# Fitting a nanobody to a surface of loops

How does a binder grip a site built mostly of loops, where greasy valines, isoleucines and prolines lie among charged side chains and exposed backbone? It has to cover the nonpolar patches without stranding the polar groups beside them. Here the target is a carboxypeptidase regulatory-like domain-containing protein from an Actinomycetes bacterium, possibly just one domain of it, and the binder is a nanobody. Every complex is a computer model, and every binding outcome is a prediction drawn from those models, not a measurement.

Target sequence: MRKVSLALAAALFLVSGAQATPVASGLHGIVTRGPIVPVCVAEQPCTAPAKNTTLLFSRNGQVIARTKTDLAGRYHLRLRPGTYGVSLTTRLRIGRGLEPDHVGVRAGHYARFDFSIDTGIR

Starting nanobody: QVQLVESGGGLVQAGGSLRLSCAASGSTSSLAYIGWYRQAPGKERELVAAIIIVLDRIYYADSVKGRFTISRDNAKNTVYLQMNSLKPEDTAVYYCAAYSLSTGRRYWGQGTQVTVSS

Numbering is sequential along each chain, not by an antibody scheme. Each variant is built on and compared with the current lead, initially the starting nanobody.

## L101K

Is L101K, in CDR3, a predicted upgrade over the current lead? No, it's a downgrade.

The binder's Leu101 rests against target Ile36 while its backbone hydrogen-bonds to target Arg33. With lysine, no reliable pose emerges. A positive charge plausibly suits neither the greasy isoleucine nor the like-charged arginine.

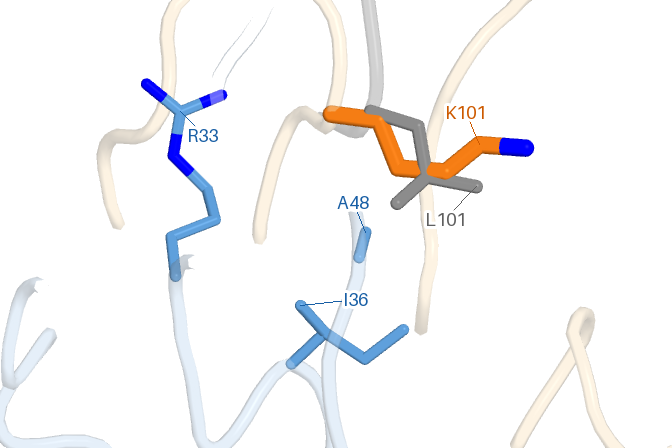
L101K near target Arg33, Ile36 and Ala48, with the old side chain gray, the new one orange and target residues blue. Each close-up shows one of several predicted models, with close polar atoms joined by dashes; the description keeps to bonds found in a majority of the models.

## Y33L

What happens to predicted affinity when Y33L is introduced into CDR1? It falls sharply.

The binder's Tyr33 spans target Val37, Pro38 and Ile121, whereas the leucine variant cannot be placed with confidence. Leucine is nonpolar too, so the loss suggests that the ring's breadth and reach matter.

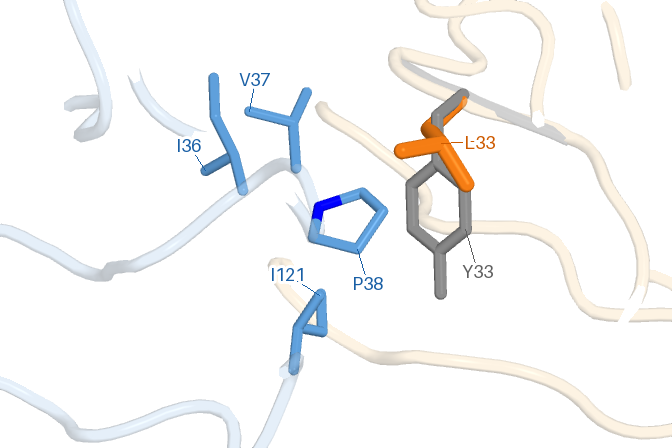
Y33L overlaid on the lead's pose, with target Ile36, Val37, Pro38 and Ile121.

## A32Y and G104D

True or false: A32Y in CDR1 with G104D in CDR3 weakens predicted binding. True, and by a lot.

The binder's Ala32 sits against target Ile36, and its Gly104 only grazes target Arg33. The variant has no dependable pose. Tyrosine could crowd the isoleucine, or aspartate could restrict a loop that glycine keeps flexible; the pair cannot tell us which.

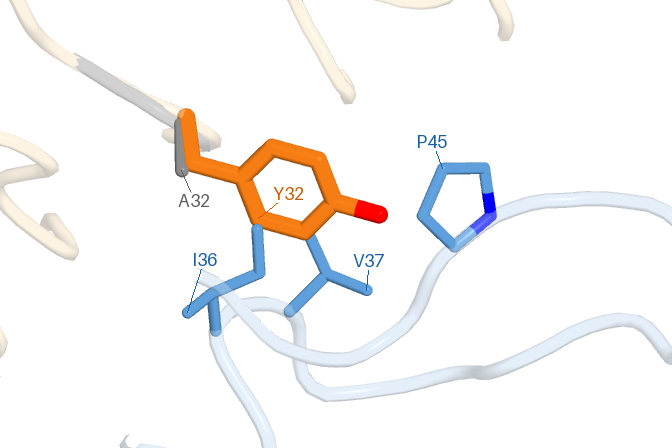
A32Y overlaid on the lead's pose, with target Ile36, Val37 and Pro45.

## I52L and R57L

Do I52L and R57L, both in CDR2, upgrade predicted binding? No, they downgrade it.

The binder's Ile52 lies on target Val37 and Pro38, and its Arg57 on target Val41. With two leucines the pose becomes uncertain. Both could in principle suit these nonpolar partners, so the contacts don't explain the decline.

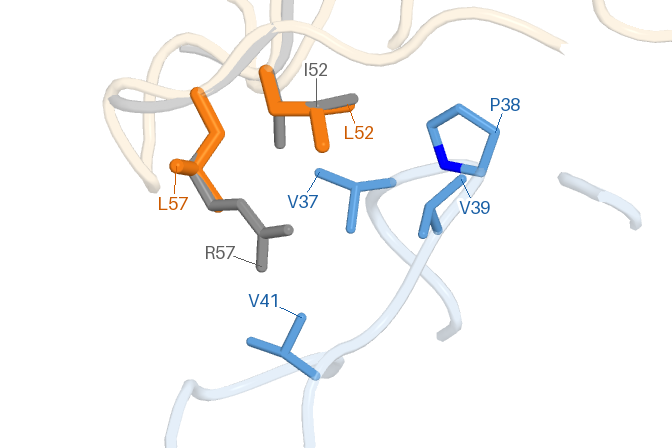
I52L and R57L overlaid on the lead's pose, with target Val37, Pro38, Val39 and Val41.

## R106Y

How does modeled affinity respond to R106Y in CDR3? It holds steady, and the current lead stays.

The binder's Arg106 hydrogen-bonds to the backbone of target Gly120 and leans on target Ile121. Tyrosine gives up the bond, keeps Ile121 and reaches target Ile94, apparently an even trade.

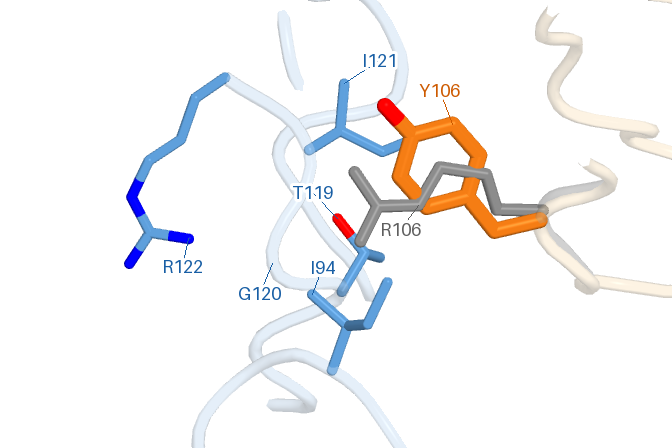
R106Y beside target Ile94, Gly120 and Ile121.

## A32Y

True or false: A32Y alone makes the nanobody a weaker binder in the model. True, much weaker.

Replacing the methyl group that meets target Ile36 with a ring leaves no trustworthy pose, probably for lack of room. This substitution is enough to account for the earlier paired loss, leaving the effect of G104D unknown.

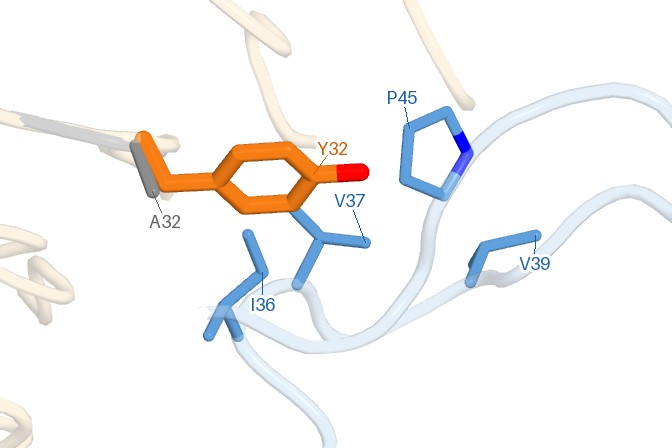
A32Y overlaid on the lead's pose, with target Ile36, Val37, Val39 and Pro45.

## A32V

Is A32V, at the same CDR1 position, a predicted upgrade? No, it's a steep downgrade.

Valine is a natural chemical match for target Ile36, yet the complex no longer settles convincingly. Even two extra carbons seem too many, whether they crowd the target or distort CDR1.

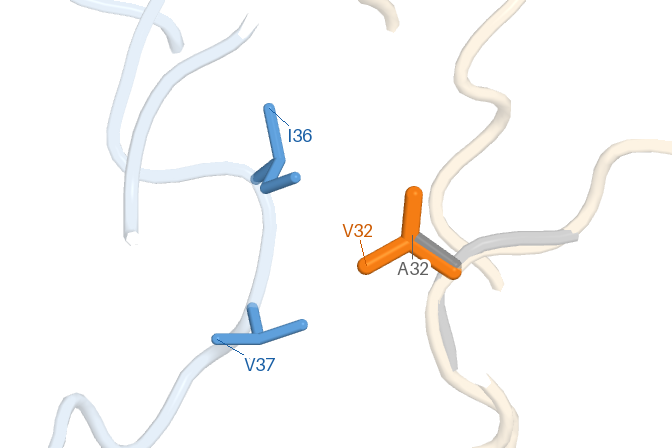
A32V overlaid on the lead's pose, with target Ile36 and Val37.

## A32R and R106Y

What becomes of predicted affinity when A32R in CDR1 accompanies R106Y in CDR3? It drops steeply.

The lead's contacts with target Ile36, Gly120 and Ile121 give way to an uncertain pose. Since R106Y alone is neutral, suspicion falls on the binder's Arg32, which brings bulk and charge where tyrosine and valine already fare badly.

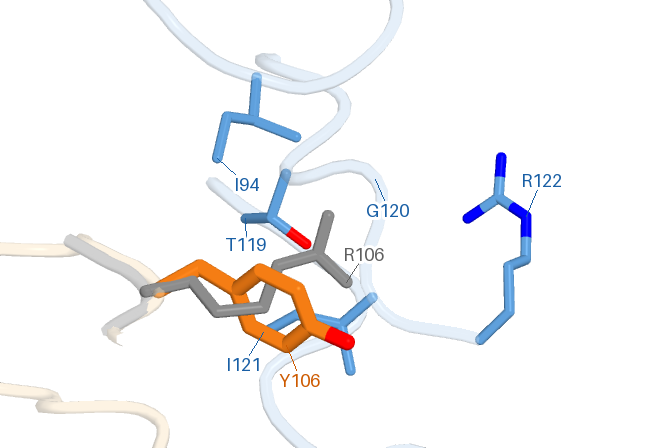
R106Y overlaid on the lead's pose, with target Ile94, Gly120 and Ile121.

## L101Q and G104L

True or false: L101Q with G104L, both in CDR3, weakens predicted binding. False; it barely shifts, and the pair is not adopted.

The nanobody does dock differently. Its residue 101 leaves target Arg33 and Ile36 for Arg93 and Ile94, while its residue 104, formerly brushing Arg33, finds no lasting partner. The tie therefore says little about either substitution in the original pose.

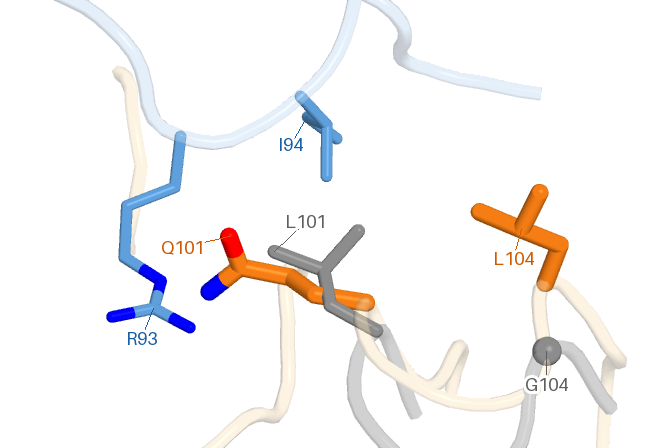
L101Q and G104L, with the old binder overlaid on the new pose near target Arg93 and Ile94.

## I52Y and L55K

Are I52Y and L55K, both in CDR2, a predicted upgrade? Yes, and this variant becomes the current lead.

The binder's Tyr52 keeps isoleucine's contacts with target Val37 and Pro38, extends to Val39 and Gln44, and hydrogen-bonds to the Val39 backbone. Its Lys55 loses leucine's contact with target Val41 but stays on Gln44, adding a hydrogen bond from its own backbone. Elsewhere, binder Val54 meets target Pro45, and framework Tyr37 settles against target Arg122.

A ring tipped with a hydroxyl seems well suited to a greasy loop with exposed backbone, but the credit belongs to the pair.

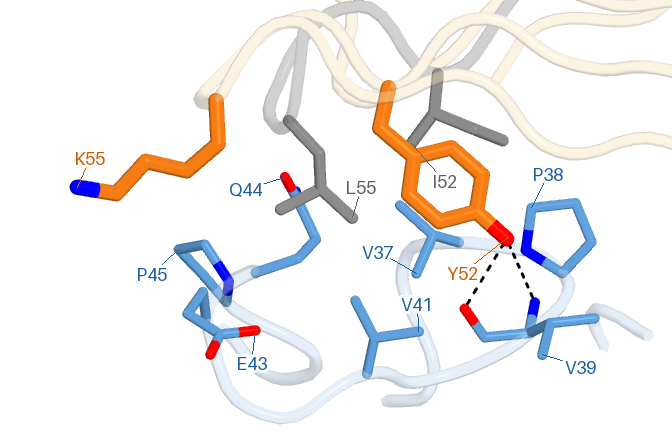
I52Y and L55K beside target Val37, Pro38, Val39, Val41 and Gln44.

## Y59E

What does Y59E in CDR2 do to expected affinity? It lowers it greatly.

The binder's Tyr59 covers target Val39; with glutamate, there is no credible pose. A carboxylate is costly to strip of water, and a valine probably offers nothing in return.

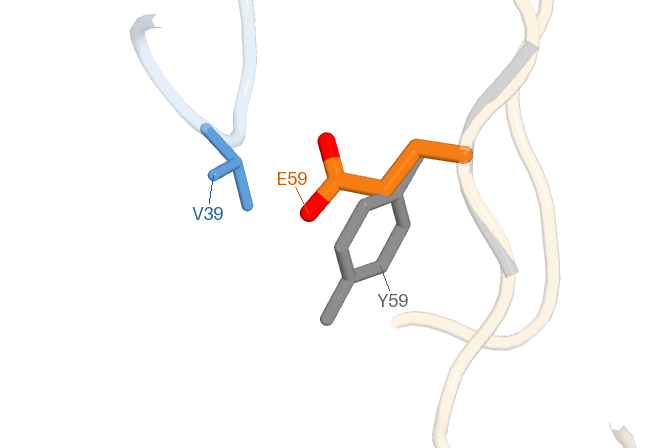
Y59E overlaid on the lead's pose, with target Val39.

## R106Q

True or false: R106Q in CDR3 weakens modeled binding. False, it strengthens it, and the substitution joins the current lead.

By now the binder's Arg106 merely rests on target Ile121, without its earlier hydrogen bond. Glutamine keeps that contact, while binder Tyr37 gains target Pro38 and binder Tyr99 gains target Thr119. A shorter, neutral side chain may let its neighbors sit closer.

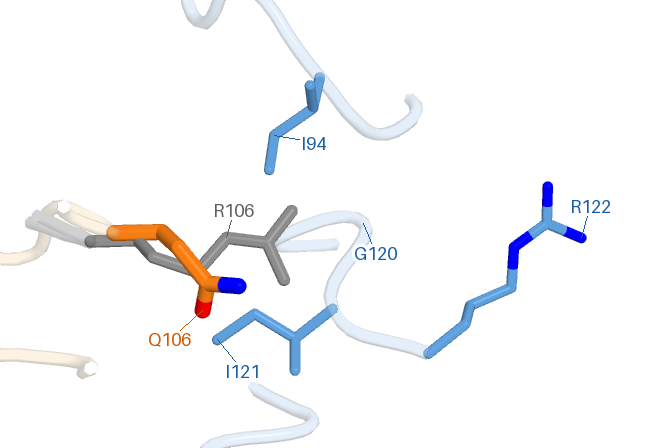
R106Q beside target Ile94, Gly120, Ile121 and Arg122.

## Y33W and Y59L

Is Y33W in CDR1 with Y59L in CDR2 a predicted upgrade? No, it's a downgrade.

The binder's Trp33 retains target Val37, Pro38 and Ile121 and adds a hydrogen bond to the Ile36 backbone. Its Leu59 still touches target Val39, and its Arg57 gains target Val41. However, binder Ala32 and Leu101 both lose their packing against Ile36. The larger ring may displace them, though neither substitution is tested alone.

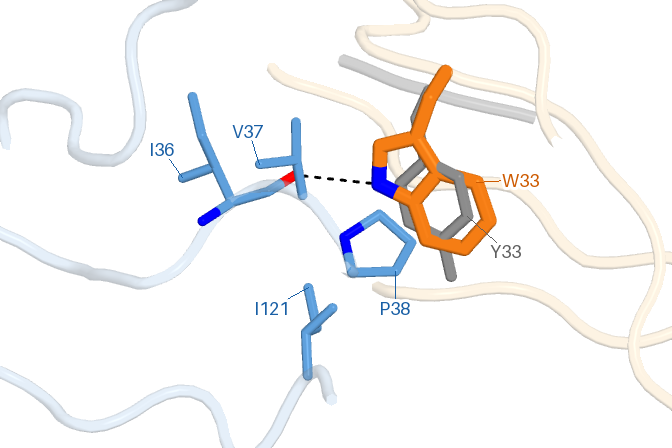
Y33W beside target Ile36, Val37, Pro38 and Ile121.

## Q106F

Where does predicted affinity go with Q106F in CDR3? It falls a long way.

The binder's Gln106 lies on target Ile121, but phenylalanine yields no secure pose. Bulk alone is a poor explanation, since tyrosine is tolerated in the starting design. The position may need a polar tip, or the altered CDR2 may change what fits.

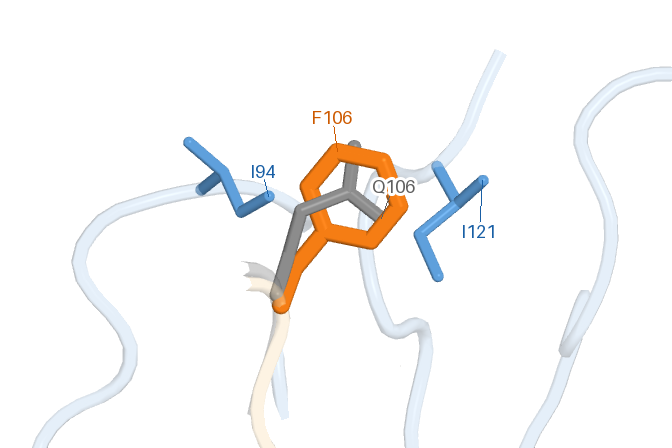
Q106F overlaid on the lead's pose, with target Ile94 and Ile121.

## K55Y

True or false: K55Y in CDR2 weakens computed binding. False; it hardly moves, so lysine stays.

Where the binder's Lys55 touches only target Gln44, tyrosine also reaches Val37 and Pro45 and hydrogen-bonds to the Pro45 backbone. Meanwhile binder Tyr52 loses Gln44 and binder Val54 loses Pro45. The ring seems largely to take over its neighbors' work.

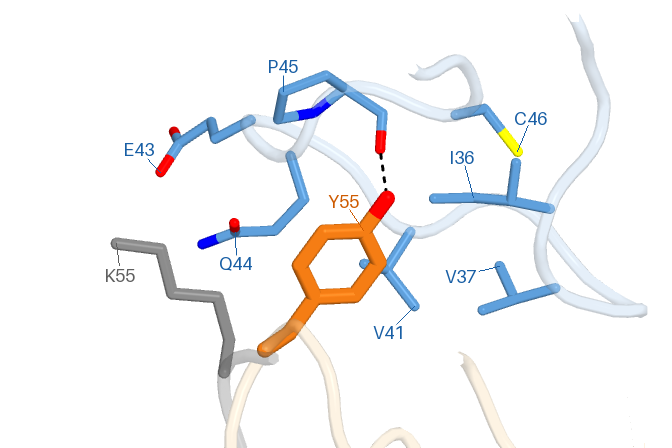
K55Y beside target Val37, Gln44 and Pro45.

## Y99E and S100A

Do Y99E and S100A, both in CDR3, upgrade predicted binding? No, they downgrade it severely.

The binder's Tyr99 nestles among target Ile36, Thr119 and Ile121, while its Ser100 has no consistent partner. The variant's pose is unresolved. Exchanging a ring for a charge among isoleucines is the likelier cause, although the serine could help shape the loop.

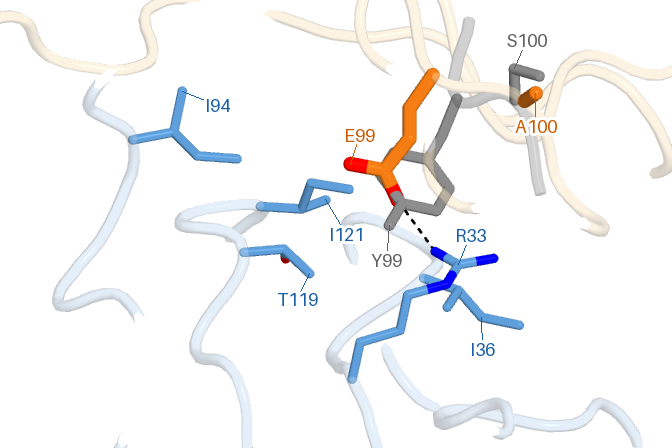
Y99E and S100A near target Arg33, Ile36, Thr119 and Ile121.

## Y33R and Y59N

What happens to expected affinity with Y33R in CDR1 and Y59N in CDR2? It plunges.

The binder's two tyrosines cover target Val37, Pro38, Val39 and Ile121, and without them the model finds no convincing arrangement. Charged and polar replacements presumably cover this greasy stretch poorly, but their shares cannot be separated.

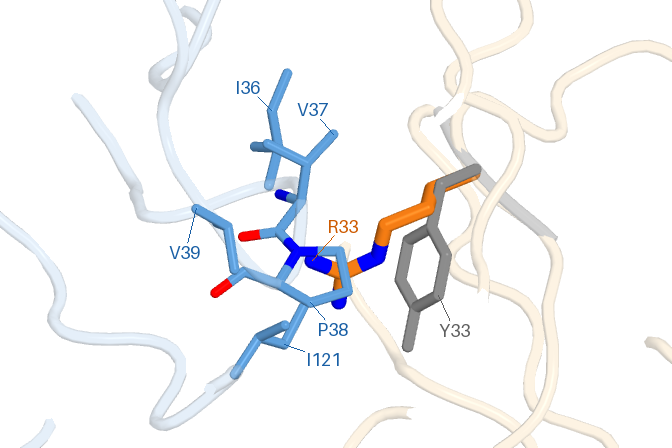
Y33R overlaid on the lead's pose, with target Val37, Pro38, Val39 and Ile121.

## G104Q

True or false: G104Q in CDR3 weakens predicted binding. False, it strengthens it, giving a new current lead.

The binder's Gly104 only skims target Arg33. Glutamine lies against target Arg33 and Lys51, hydrogen-bonding to Arg33 through its own backbone and also to the backbone of Lys51. A neutral amide can pair with this basic patch without repulsion, which seems to outweigh binder Tyr99 losing target Thr119 and binder Leu101 losing target Ile36.

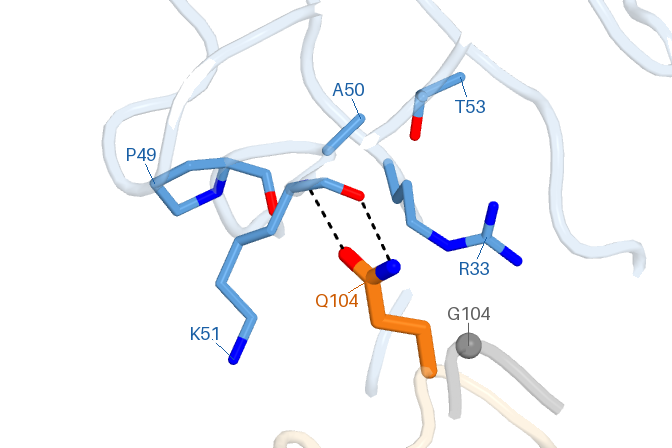
G104Q beside target Arg33, Ala50, Lys51 and Thr53.

## Y99A and R105Q

Are Y99A and R105Q, both in CDR3, a predicted upgrade? No, they are a major downgrade.

The binder's Tyr99 hydrogen-bonds to target Arg33 and touches Ile36 and Ile121; alanine keeps only Ile121. Binder residue 105 has no stable partner either way. The backbones of binder Leu101 and Thr103 now bond to Arg33, while binder Gln104 loses its Arg33 bond and its hold on Lys51, meeting target Leu92 instead. The ring may brace the whole loop, though R105Q could contribute.

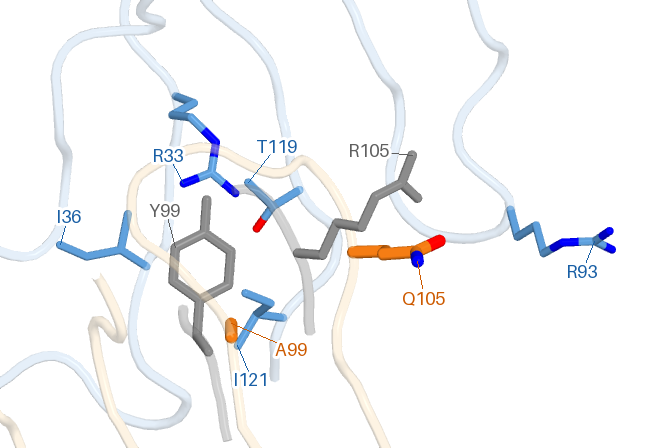
Y99A and R105Q near target Arg33, Ile36, Arg93 and Ile121.

## What this target wants

The best design carries I52Y, L55K, G104Q and R106Q. It is predicted to bind far better than the start, with a confidently modeled interface.

Final nanobody: QVQLVESGGGLVQAGGSLRLSCAASGSTSSLAYIGWYRQAPGKERELVAAIYIVKDRIYYADSVKGRFTISRDNAKNTVYLQMNSLKPEDTAVYYCAAYSLSTQRQYWGQGTQVTVSS

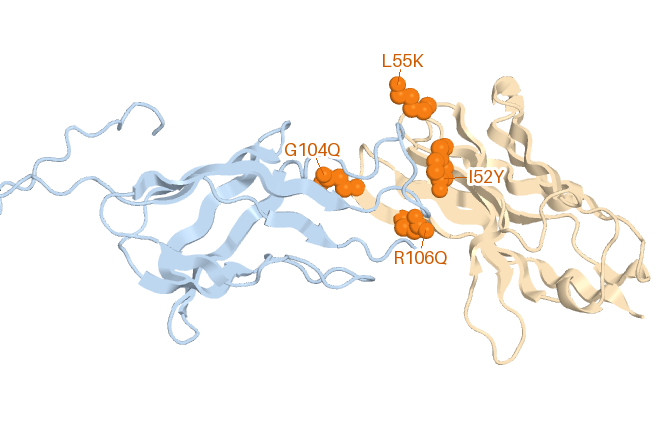
The whole final complex, with the target pale blue, the binder pale orange and side chains that differ from the start as orange spheres.

The predictions favor aromatic cover over the target's nonpolar stretch from Ile36 to Val39 and the nearby Ile121, supplied by binder tyrosines 33, 52, 59 and 99. Tyr52 and Tyr99 also hydrogen-bond, to the target's Val39 backbone and Arg33 respectively. The binder's framework Tyr37 and Leu47 add support at target Pro38, and binder position 32, against Ile36, does best as a small alanine.

Around this core, the models favor neutral glutamines at binder position 104, facing target Arg33 and Lys51, and at 106, on target Ile121. Binder position 55 accepts lysine or tyrosine beside target Gln44, and binder Arg57 forms a salt bridge with target Glu43.

The predictions argue against enlarging binder residue 32, replacing the core tyrosines with smaller or charged residues, and placing lysine at 101 or phenylalanine at 106. They also discourage adding contacts that cost neighboring residues their own.